# Mutating a minibinder against an HTH merR-type domain

The target is an HTH merR-type domain-containing protein from Alphaproteobacteria.

Target sequence: MLKSDSAFKTISEVSHVLEIPHHILRFWELKFTQLSPLKMGGGRRYYRPEDIKLLTRLKELIYSDGLTIKGVKKLIKDKGIKAVLNKNNTDLILNDVNTDKINLLSELKDIRNILKEAI

Starting binder: KKEEEKKRFFRVLYLALKRKIRKLKKKKKKGKGDDDDDDEIDVLEDIAKAAEKYIEDSGDESAENYEKIADKLDDDDVDDLIELFFILQMK

Predicted complex (target, then binder):
Amino acid sequence: MLKSDSAFKTISEVSHVLEIPHHILRFWELKFTQLSPLKMGGGRRYYRPEDIKLLTRLKELIYSDGLTIKGVKKLIKDKGIKAVLNKNNTDLILNDVNTDKINLLSELKDIRNILKEAI
Amino acid sequence: KKEEEKKRFFRVLYLALKRKIRKLKKKKKKGKGDDDDDDEIDVLEDIAKAAEKYIEDSGDESAENYEKIADKLDDDDVDDLIELFFILQMK
Repeated sequence: MLKSDSAFKTISEVSHVLEIPHHILRFWELKFTQLSPLKMGGGRRYYRPEDIKLLTRLKELIYSDGLTIKGVKKLIKDKGIKAVLNKNNTDLILNDVNTDKINLLSELKDIRNILKEAI
Repeated sequence: KKEEEKKRFFRVLYLALKRKIRKLKKKKKKGKGDDDDDDEIDVLEDIAKAAEKYIEDSGDESAENYEKIADKLDDDDVDDLIELFFILQMK
């Protein structure tokens, strides 16, 4: 069943569309105040299209660009949420951020590769 | 060595999560807990439960070294460990 782009999505629907487990989505809610899902009757969470856009962008920044949550928070603080959401600005944003803090993930690179091979 | 690093990661992550959960529950008991604290406890417990699956087959119960490592981690360190665990799950 297709929903419109303006429709609210449940956490299960977002989890399936973005391929992100429930506990990760809930964890990112705790870490990013810009995520403010609506809590409705029955205790269900509903994500707006803007929330889904931010979640998609977070996945890209963390997975593809190798940023930590701390690094993404700093980008949002320094550049603003609109700049971070704009995919076309990624190279400029990363050049302006302190690379030593972003490169914490590179120090974990060997651990990550070891864990990938062990699985 | 790779297998030992994997065991260390999951053990340290689990212990760090348990310590943070314990601190949050203690804060709620002594002081003013709020609904945001309850949500954090639930999320961290779900993450710890997921991580526990990776360590239950291990017979290594030498917790002292892992606890010393977990004691040195701040909240940002724990967030980094959680994020790395998520990256492993999304593969």

All structures and effects on binding described here come from computer prediction, not from laboratory measurement.

## Helix 4 and the charged edge of helix 2

From what the model says, D77Q+D79E likely enhances binding over the starting design. Both mutations sit in binder helix 4. Position 77 has no steady contact before or after, while Glu79 keeps the salt bridge Asp79 makes to target Lys31 but loses its packing against that lysine and Phe27. An unfavorable approach between binder Lys20 and target Lys31 disappears, which may help. The mutant becomes the template, the best design so far, on which further mutations are made.

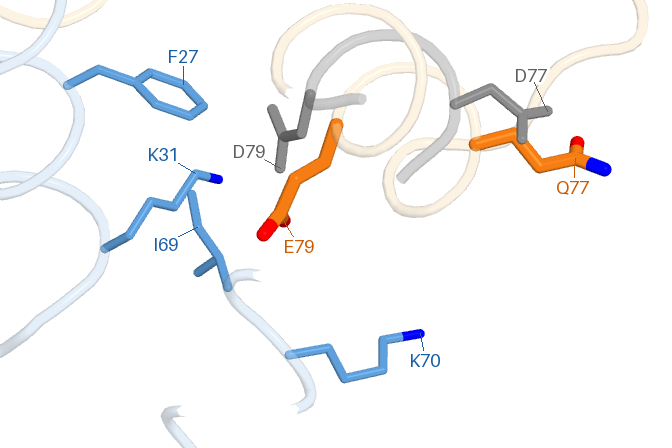
D79E and D77Q near target Phe27, Lys31, Ile69 and Lys70, with old side chains gray, new ones orange and target residues blue. Each close-up shows one of several predicted models, with close polar atoms joined by dashes; a bond that most other predictions lack is treated as absent in the text.

In the D80N+E83M mutant, the predicted interaction is strengthened. Binder Glu83 lies against target Thr68 and Ile69, hydrogen bonding to the latter's backbone, whereas Met83 nestles among target Phe27, Trp28, Ile62, Ile69 and Leu104. Asn80 reaches target Leu104 and Leu108, where Asp80 has no steady partner. Removing charges from such a greasy surface plausibly helps, though the binder also shifts its pose. Both mutations join the template.

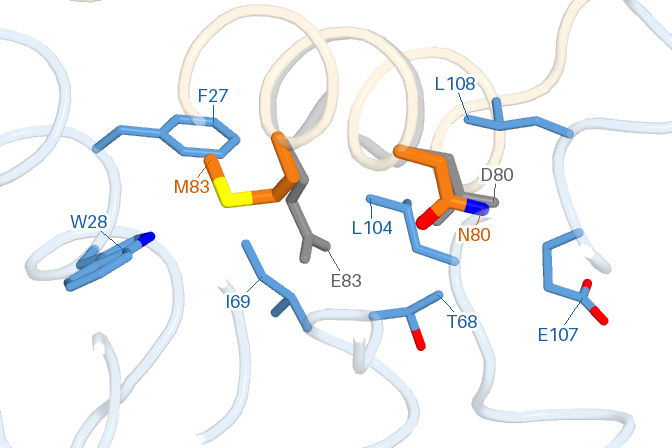
E83M and D80N near target Phe27, Trp28, Ile69, Leu104 and Leu108, with the old binder laid onto the new pose.

With K1S+D39E, the binder is predicted to hold the target more tightly. Position 1 makes no steady contact either way. In helix 2, binder Asp39 pairs with target Lys39; the longer Glu39 instead forms salt bridges to target Arg26 and Arg45 and rests against Leu30. Extra reach may suit this basic edge. Both mutations are kept.

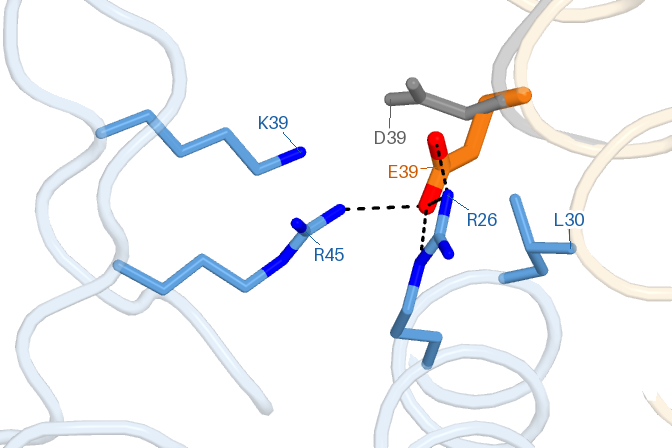
D39E beside target Arg26, Leu30, Lys39 and Arg45.

## The hydrophobic patch and its surroundings

According to the model, R8Y+M83I likely diminishes binding. In helix 1, Arg8 only grazes target Leu115, while Tyr8 settles against Ile119. Binder Ile83 keeps target Ile69 and Leu104 and adds Thr68, but loses Phe27, Trp28 and Ile62. A shorter, branched side chain probably cannot reach as far as methionine. The template stands.

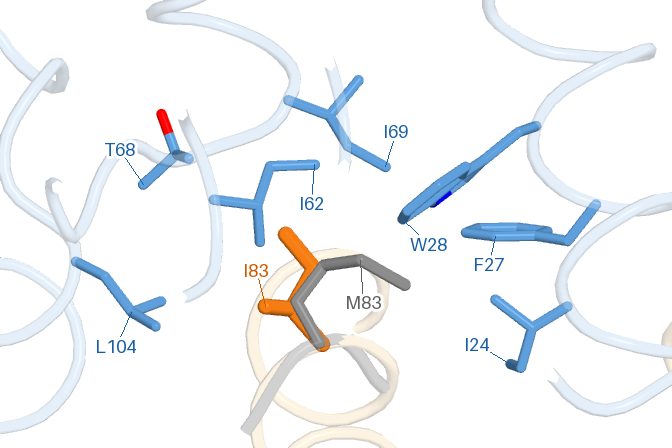
M83I among target Phe27, Trp28, Ile62, Thr68, Ile69 and Leu104.

In N80M+I87V, the modelled interaction is weakened. Met80 trades the asparagine's contact with target Leu104 for Thr68, Glu107 and Ile111. Shortening binder Ile87 to valine preserves contact with target Tyr63 but gives up Ile62. Binder Ile69 and Leu73 also lose hydrophobic contacts, so the cost may be spread across the interface. Neither mutation is kept.

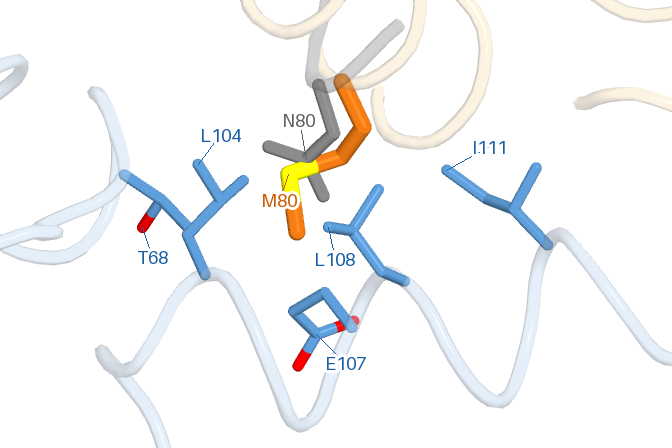
N80M near target Thr68, Leu104, Glu107, Leu108 and Ile111.

As for R19K+N65E, it is expected to bind much like the template, which stays unchanged. Neither residue at binder position 19 steadily touches the target. In helix 3, Asn65 hydrogen bonds to the backbone of target Ala118, which Glu65 merely brushes. That bond seems dispensable.

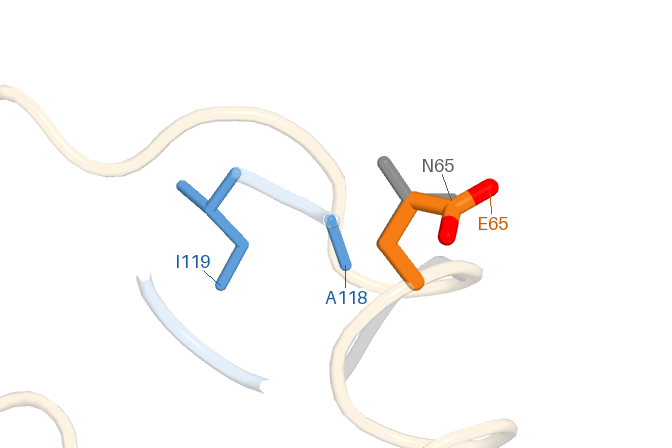
N65E beside target Ala118 and Ile119.

The model suggests E79D+M90Q has little effect on binding, and it is not adopted. Asp79 retains target Phe27 and the Lys31 salt bridge but loses Ile69, and binder Lys20 again approaches Lys31. Gln90 keeps target Tyr63 and exchanges methionine's Lys59 contact for a hydrogen bond to the Glu19 backbone. Since aspartate is tolerated here, the earlier gain cannot simply be credited to D79E.

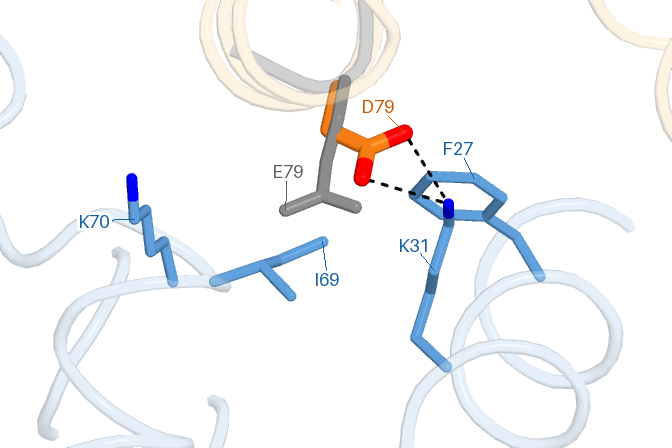
E79D near target Phe27, Lys31, Ile69 and Lys70.

## Helix 2 and the contacts around Phe27

In the E39Q+E40M mutant, the predicted interaction is preserved. Gln39 gives up the salt bridges to target Arg26 and Arg45, but stays against Leu30 and hydrogen bonds to target Lys39. Met40 adds target Phe27 to the Leu30 contact Glu40 makes. The new contacts may offset the lost ones, or those salt bridges may matter little. The template is retained.

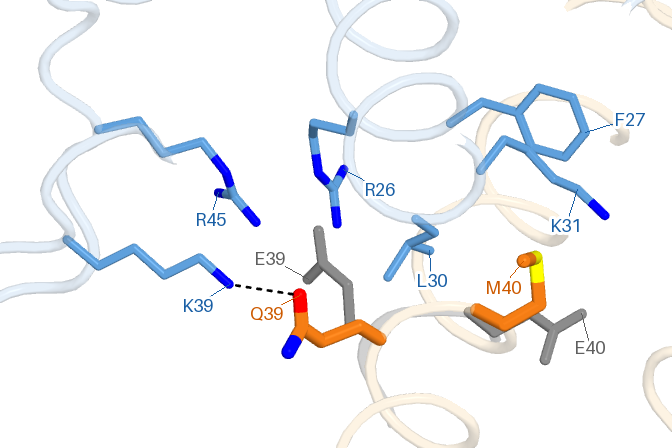
E39Q and E40M near target Arg26, Phe27, Leu30, Lys39 and Arg45.

With D42N+I82M, computed binding again resembles the template's, and neither mutation is carried forward. Binder position 42 only skims target Arg26, whether charged or neutral. In helix 4, Met82 leans on target Phe27 just as Ile82 does, suggesting that either aliphatic side chain serves.

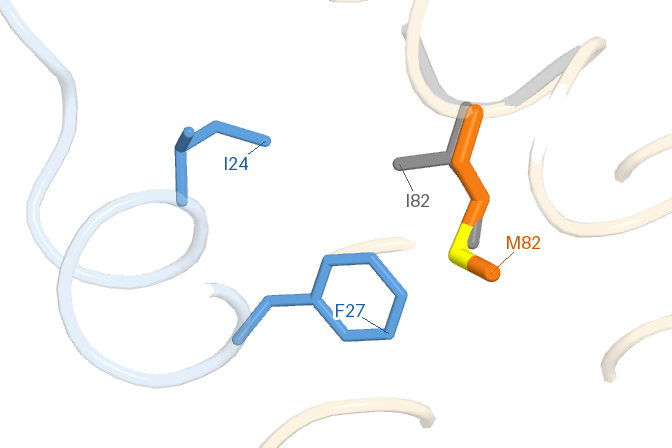
I82M beside target Ile24 and Phe27.

By the model's account, L44Q+A50P likely diminishes binding greatly, and it is discarded. Binder Leu44 and Ala50 make only glancing contact with target Phe27 and His23, respectively. The mutant yields no reliable bound arrangement, so its contacts cannot be read. Proline disrupts helices and glutamine removes a hydrophobic side chain, so either could unsettle helix 2.

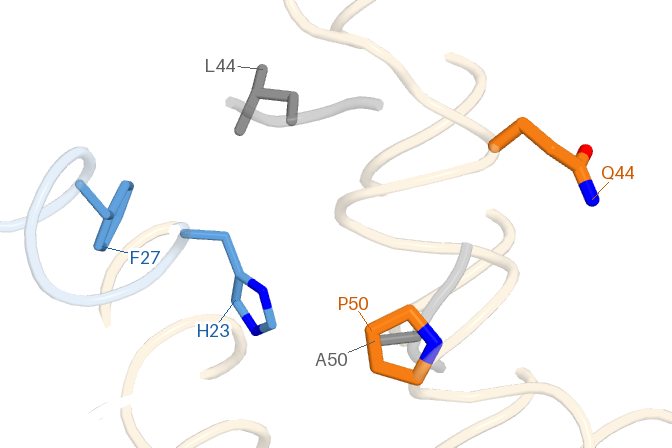
A50P and L44Q near target His23 and Phe27, with the mutant laid onto the earlier design's pose.

In N65G+M83F, the modelled interaction is greatly weakened. Gly65 loses the hydrogen bond to target Ala118, and glycine tends to destabilize helices. Phe83 touches target Ile62, Leu67, Thr68 and Leu104 but abandons Phe27, Trp28 and Ile69. Both isoleucine and phenylalanine thus miss the aromatic residues methionine reaches, hinting that shape matters as well as hydrophobicity. The template stands.

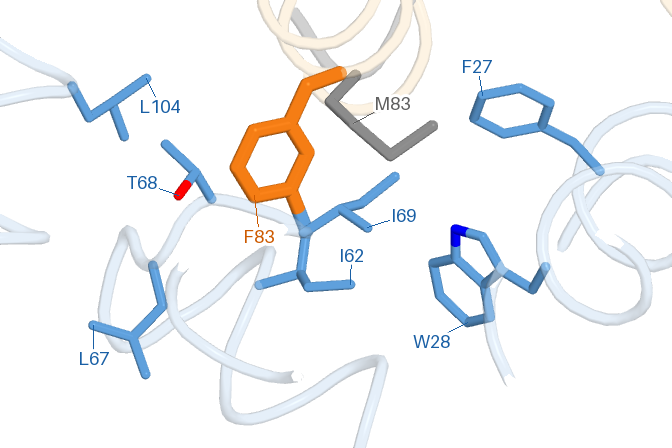
M83F among target Phe27, Trp28, Ile62, Leu67, Thr68, Ile69 and Leu104.

## The target's C-terminal helix and the His23 region

F9L+D46E is predicted to bind about as tightly as the template and is set aside. In helix 1, Leu9 retains phenylalanine's contacts with target Arg112 and Leu115 but loses Ile111. In helix 2, Glu46 lies against target His23 instead of forming aspartate's salt bridge to Arg26. Neither lost contact appears essential.

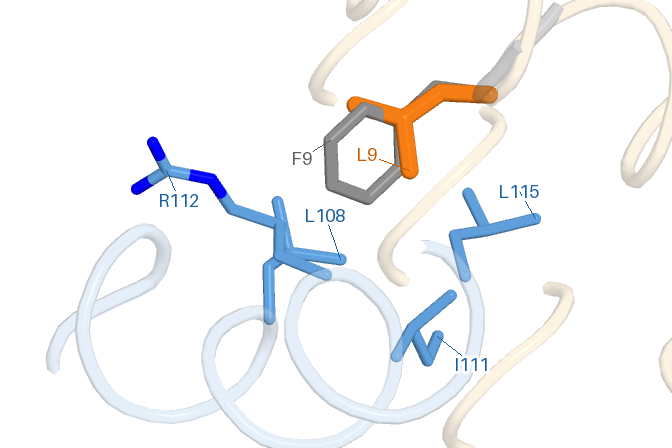
F9L facing target Leu108, Ile111, Arg112 and Leu115.

From what the model says, I69K+K91I likely leaves binding much the same, so the template stays. Binder Lys69 keeps isoleucine's contacts with target Ile114 and Leu115, loses Ala118, and hydrogen bonds to the Leu115 backbone. Lysine's long hydrocarbon stem may stand in for isoleucine. Binder Lys72 gains a salt bridge to target Glu117, while position 91 hardly meets target Tyr63 in either form.

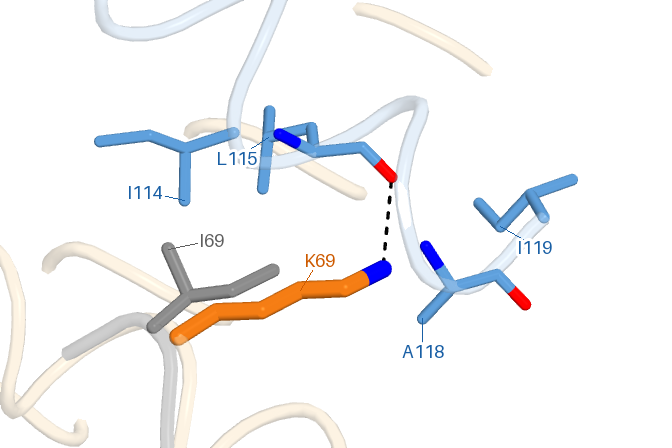
I69K alongside target Ile114, Leu115, Ala118 and Ile119.

In the A50H+F86W mutant, the predicted interaction is strengthened. His50 rests against target His23, which alanine scarcely reaches. In helix 4, Trp86 keeps phenylalanine's contacts with target Ile20, Pro21, Ile24 and Trp28, and extends to Lys59, Ile62 and Tyr63. Both larger side chains may fill unused space, although their contributions cannot be separated. This mutant becomes the template, despite losing the salt bridge from binder Asp46 to target Arg26.

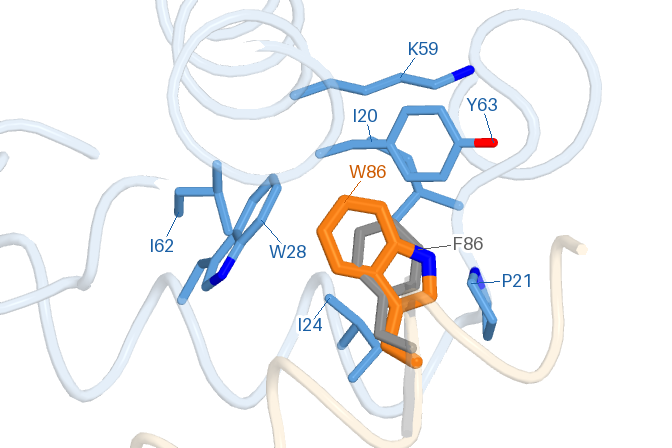
F86W among target Ile20, Pro21, Ile24, Trp28, Lys59, Ile62 and Tyr63.

With D42F+V43L, the binder is expected to hold the target more loosely. In this template, Asp42 forms a salt bridge to target Arg26, which Phe42 only brushes. Leu43 adds target His23 to valine's contacts with Arg26, Phe27 and Leu30, but binder Asp46 loses His23 and Ile47 loses Phe27. The added bulk may displace these helix 2 neighbors. Both mutations are dropped.

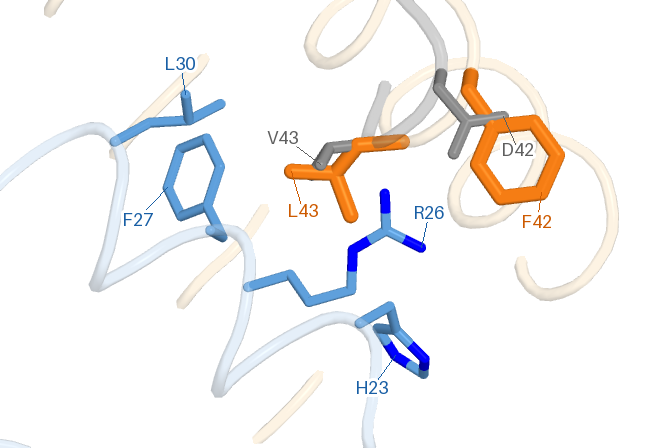
V43L and D42F near target His23, Arg26, Phe27 and Leu30.

## The Lys31 salt bridge and neighboring helix 4 positions

The model indicates that N65L+E79D likely has no real effect on binding, leaving the template in place. Leu65 sits more fully against target Ala118 than asparagine now does. Asp79 again loses target Ile69 while keeping Phe27 and the Lys31 salt bridge, supporting the idea that either acid works.

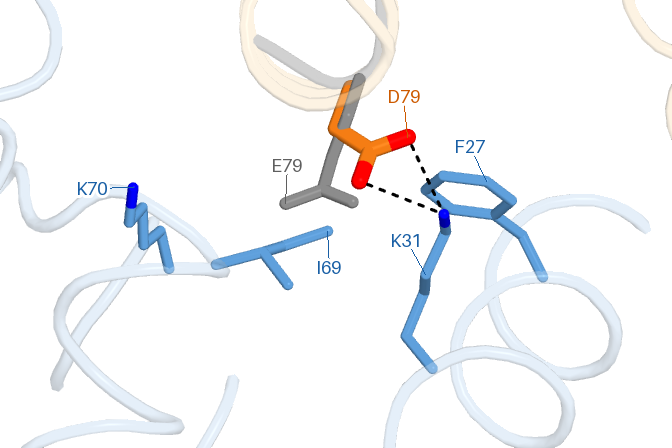
E79D beside target Phe27, Lys31, Ile69 and Lys70.

In E5D+E79P, the computed interaction is weakened. In helix 1, Asp5 preserves glutamate's packing and salt bridge with target Arg112. Pro79 keeps only target Phe27, losing Ile69 and the Lys31 salt bridge. The missing charge or a distorted helix 4 could be responsible, though E5D is not ruled out. The template is retained.

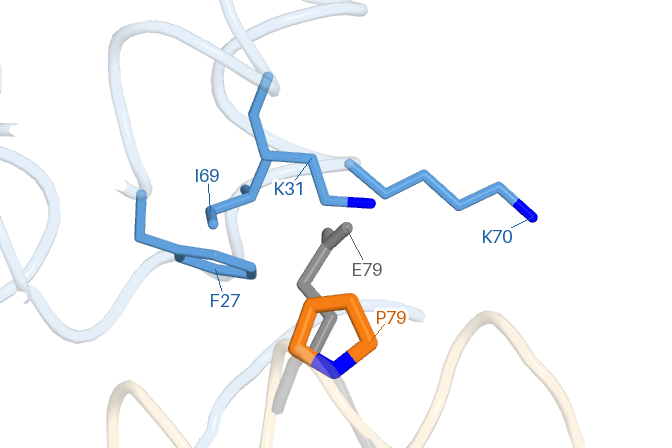
E79P near target Phe27, Lys31, Ile69 and Lys70.

As for I82Y+I87Y, it is predicted to bind far more loosely, and it is discarded. Tyr82 keeps target Phe27 and adds Ile24 and His23, hydrogen bonding to the histidine. Tyr87 keeps target Tyr63 but loses Ile62, as does binder Trp86. The large rings may crowd helix 4 out of its seat, so new contacts need not mean a better fit.

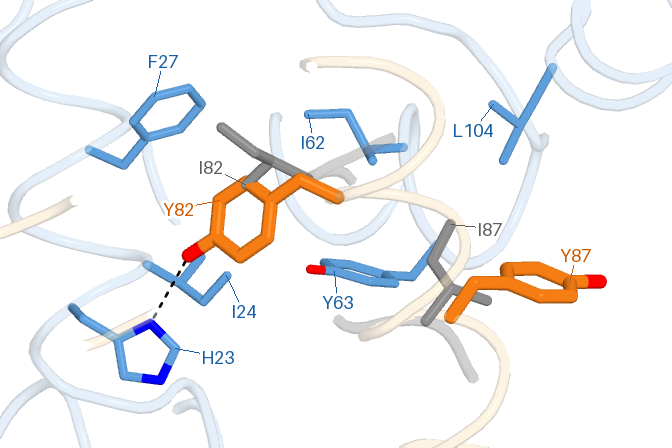
I82Y and I87Y near target His23, Ile24, Phe27, Ile62 and Tyr63.

According to the model, E39H+N80H likely diminishes binding. His39 keeps target Leu30 but loses the Arg26 and Arg45 salt bridges. His80 retains target Thr68 and Leu104 while exchanging Leu108 for Glu107, and binder Leu73 and Leu81 also lose hydrophobic contacts. Because the Gln39 mutant tolerates losing those bridges, bulk at position 80 is a plausible cause, consistent with the Met80 mutant. Neither mutation is kept.

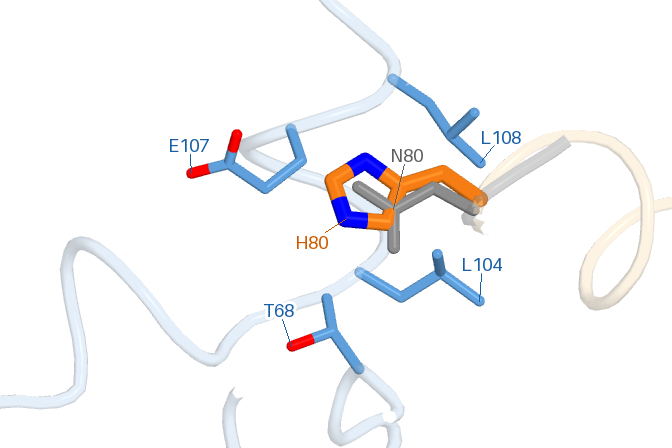
N80H near target Thr68, Leu104, Glu107 and Leu108.

## The resulting design

The best design is the template carrying K1S+D39E+A50H+D77Q+D79E+D80N+E83M+F86W. It is predicted to bind far better than the starting design, with a confidently modelled interface.

Final binder: SKEEEKKRFFRVLYLALKRKIRKLKKKKKKGKGDDDDDEEIDVLEDIAKHAEKYIEDSGDESAENYEKIADKLDDDQVENLIMLFWILQMK

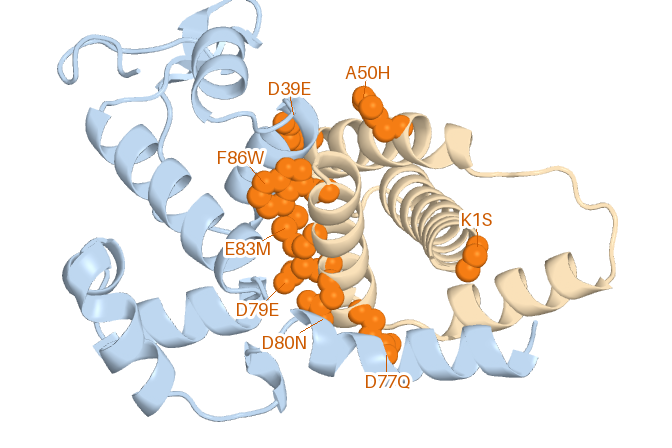
The whole final complex, with the target pale blue, the binder pale orange and side chains that differ from the start shown as orange spheres.

## What this target wants from a binder

The predictions favor a hydrophobic center on binder helix 4. Flexible Met83 reaches target Phe27, Trp28, Ile62, Ile69 and Leu104, while broad Trp86 spans from target Ile20 to Tyr63. Around them, the favored residues are isoleucine or methionine at 82, isoleucine at 87, and small, neutral asparagine at 80.

At the edges, the predictions favor an acid at binder position 79 for target Lys31, and glutamate at 39 for target Arg26 and Arg45, although glutamine is tolerated alongside Met40. Binder Val43 and Ile47 cover target Phe27, and His50 meets His23. Binder helices 1 and 3 lie along the target's C-terminal helix and accept several substitutions at positions 9, 65 and 69.

The predictions argue against proline or glycine in the contacting helices, replacing Met83 with isoleucine or phenylalanine, shortening Ile87, and adding bulk at 42 and 43, at 80, or at 82 and 87. Every mutation here is made alongside another, so these preferences remain inferences from pairs.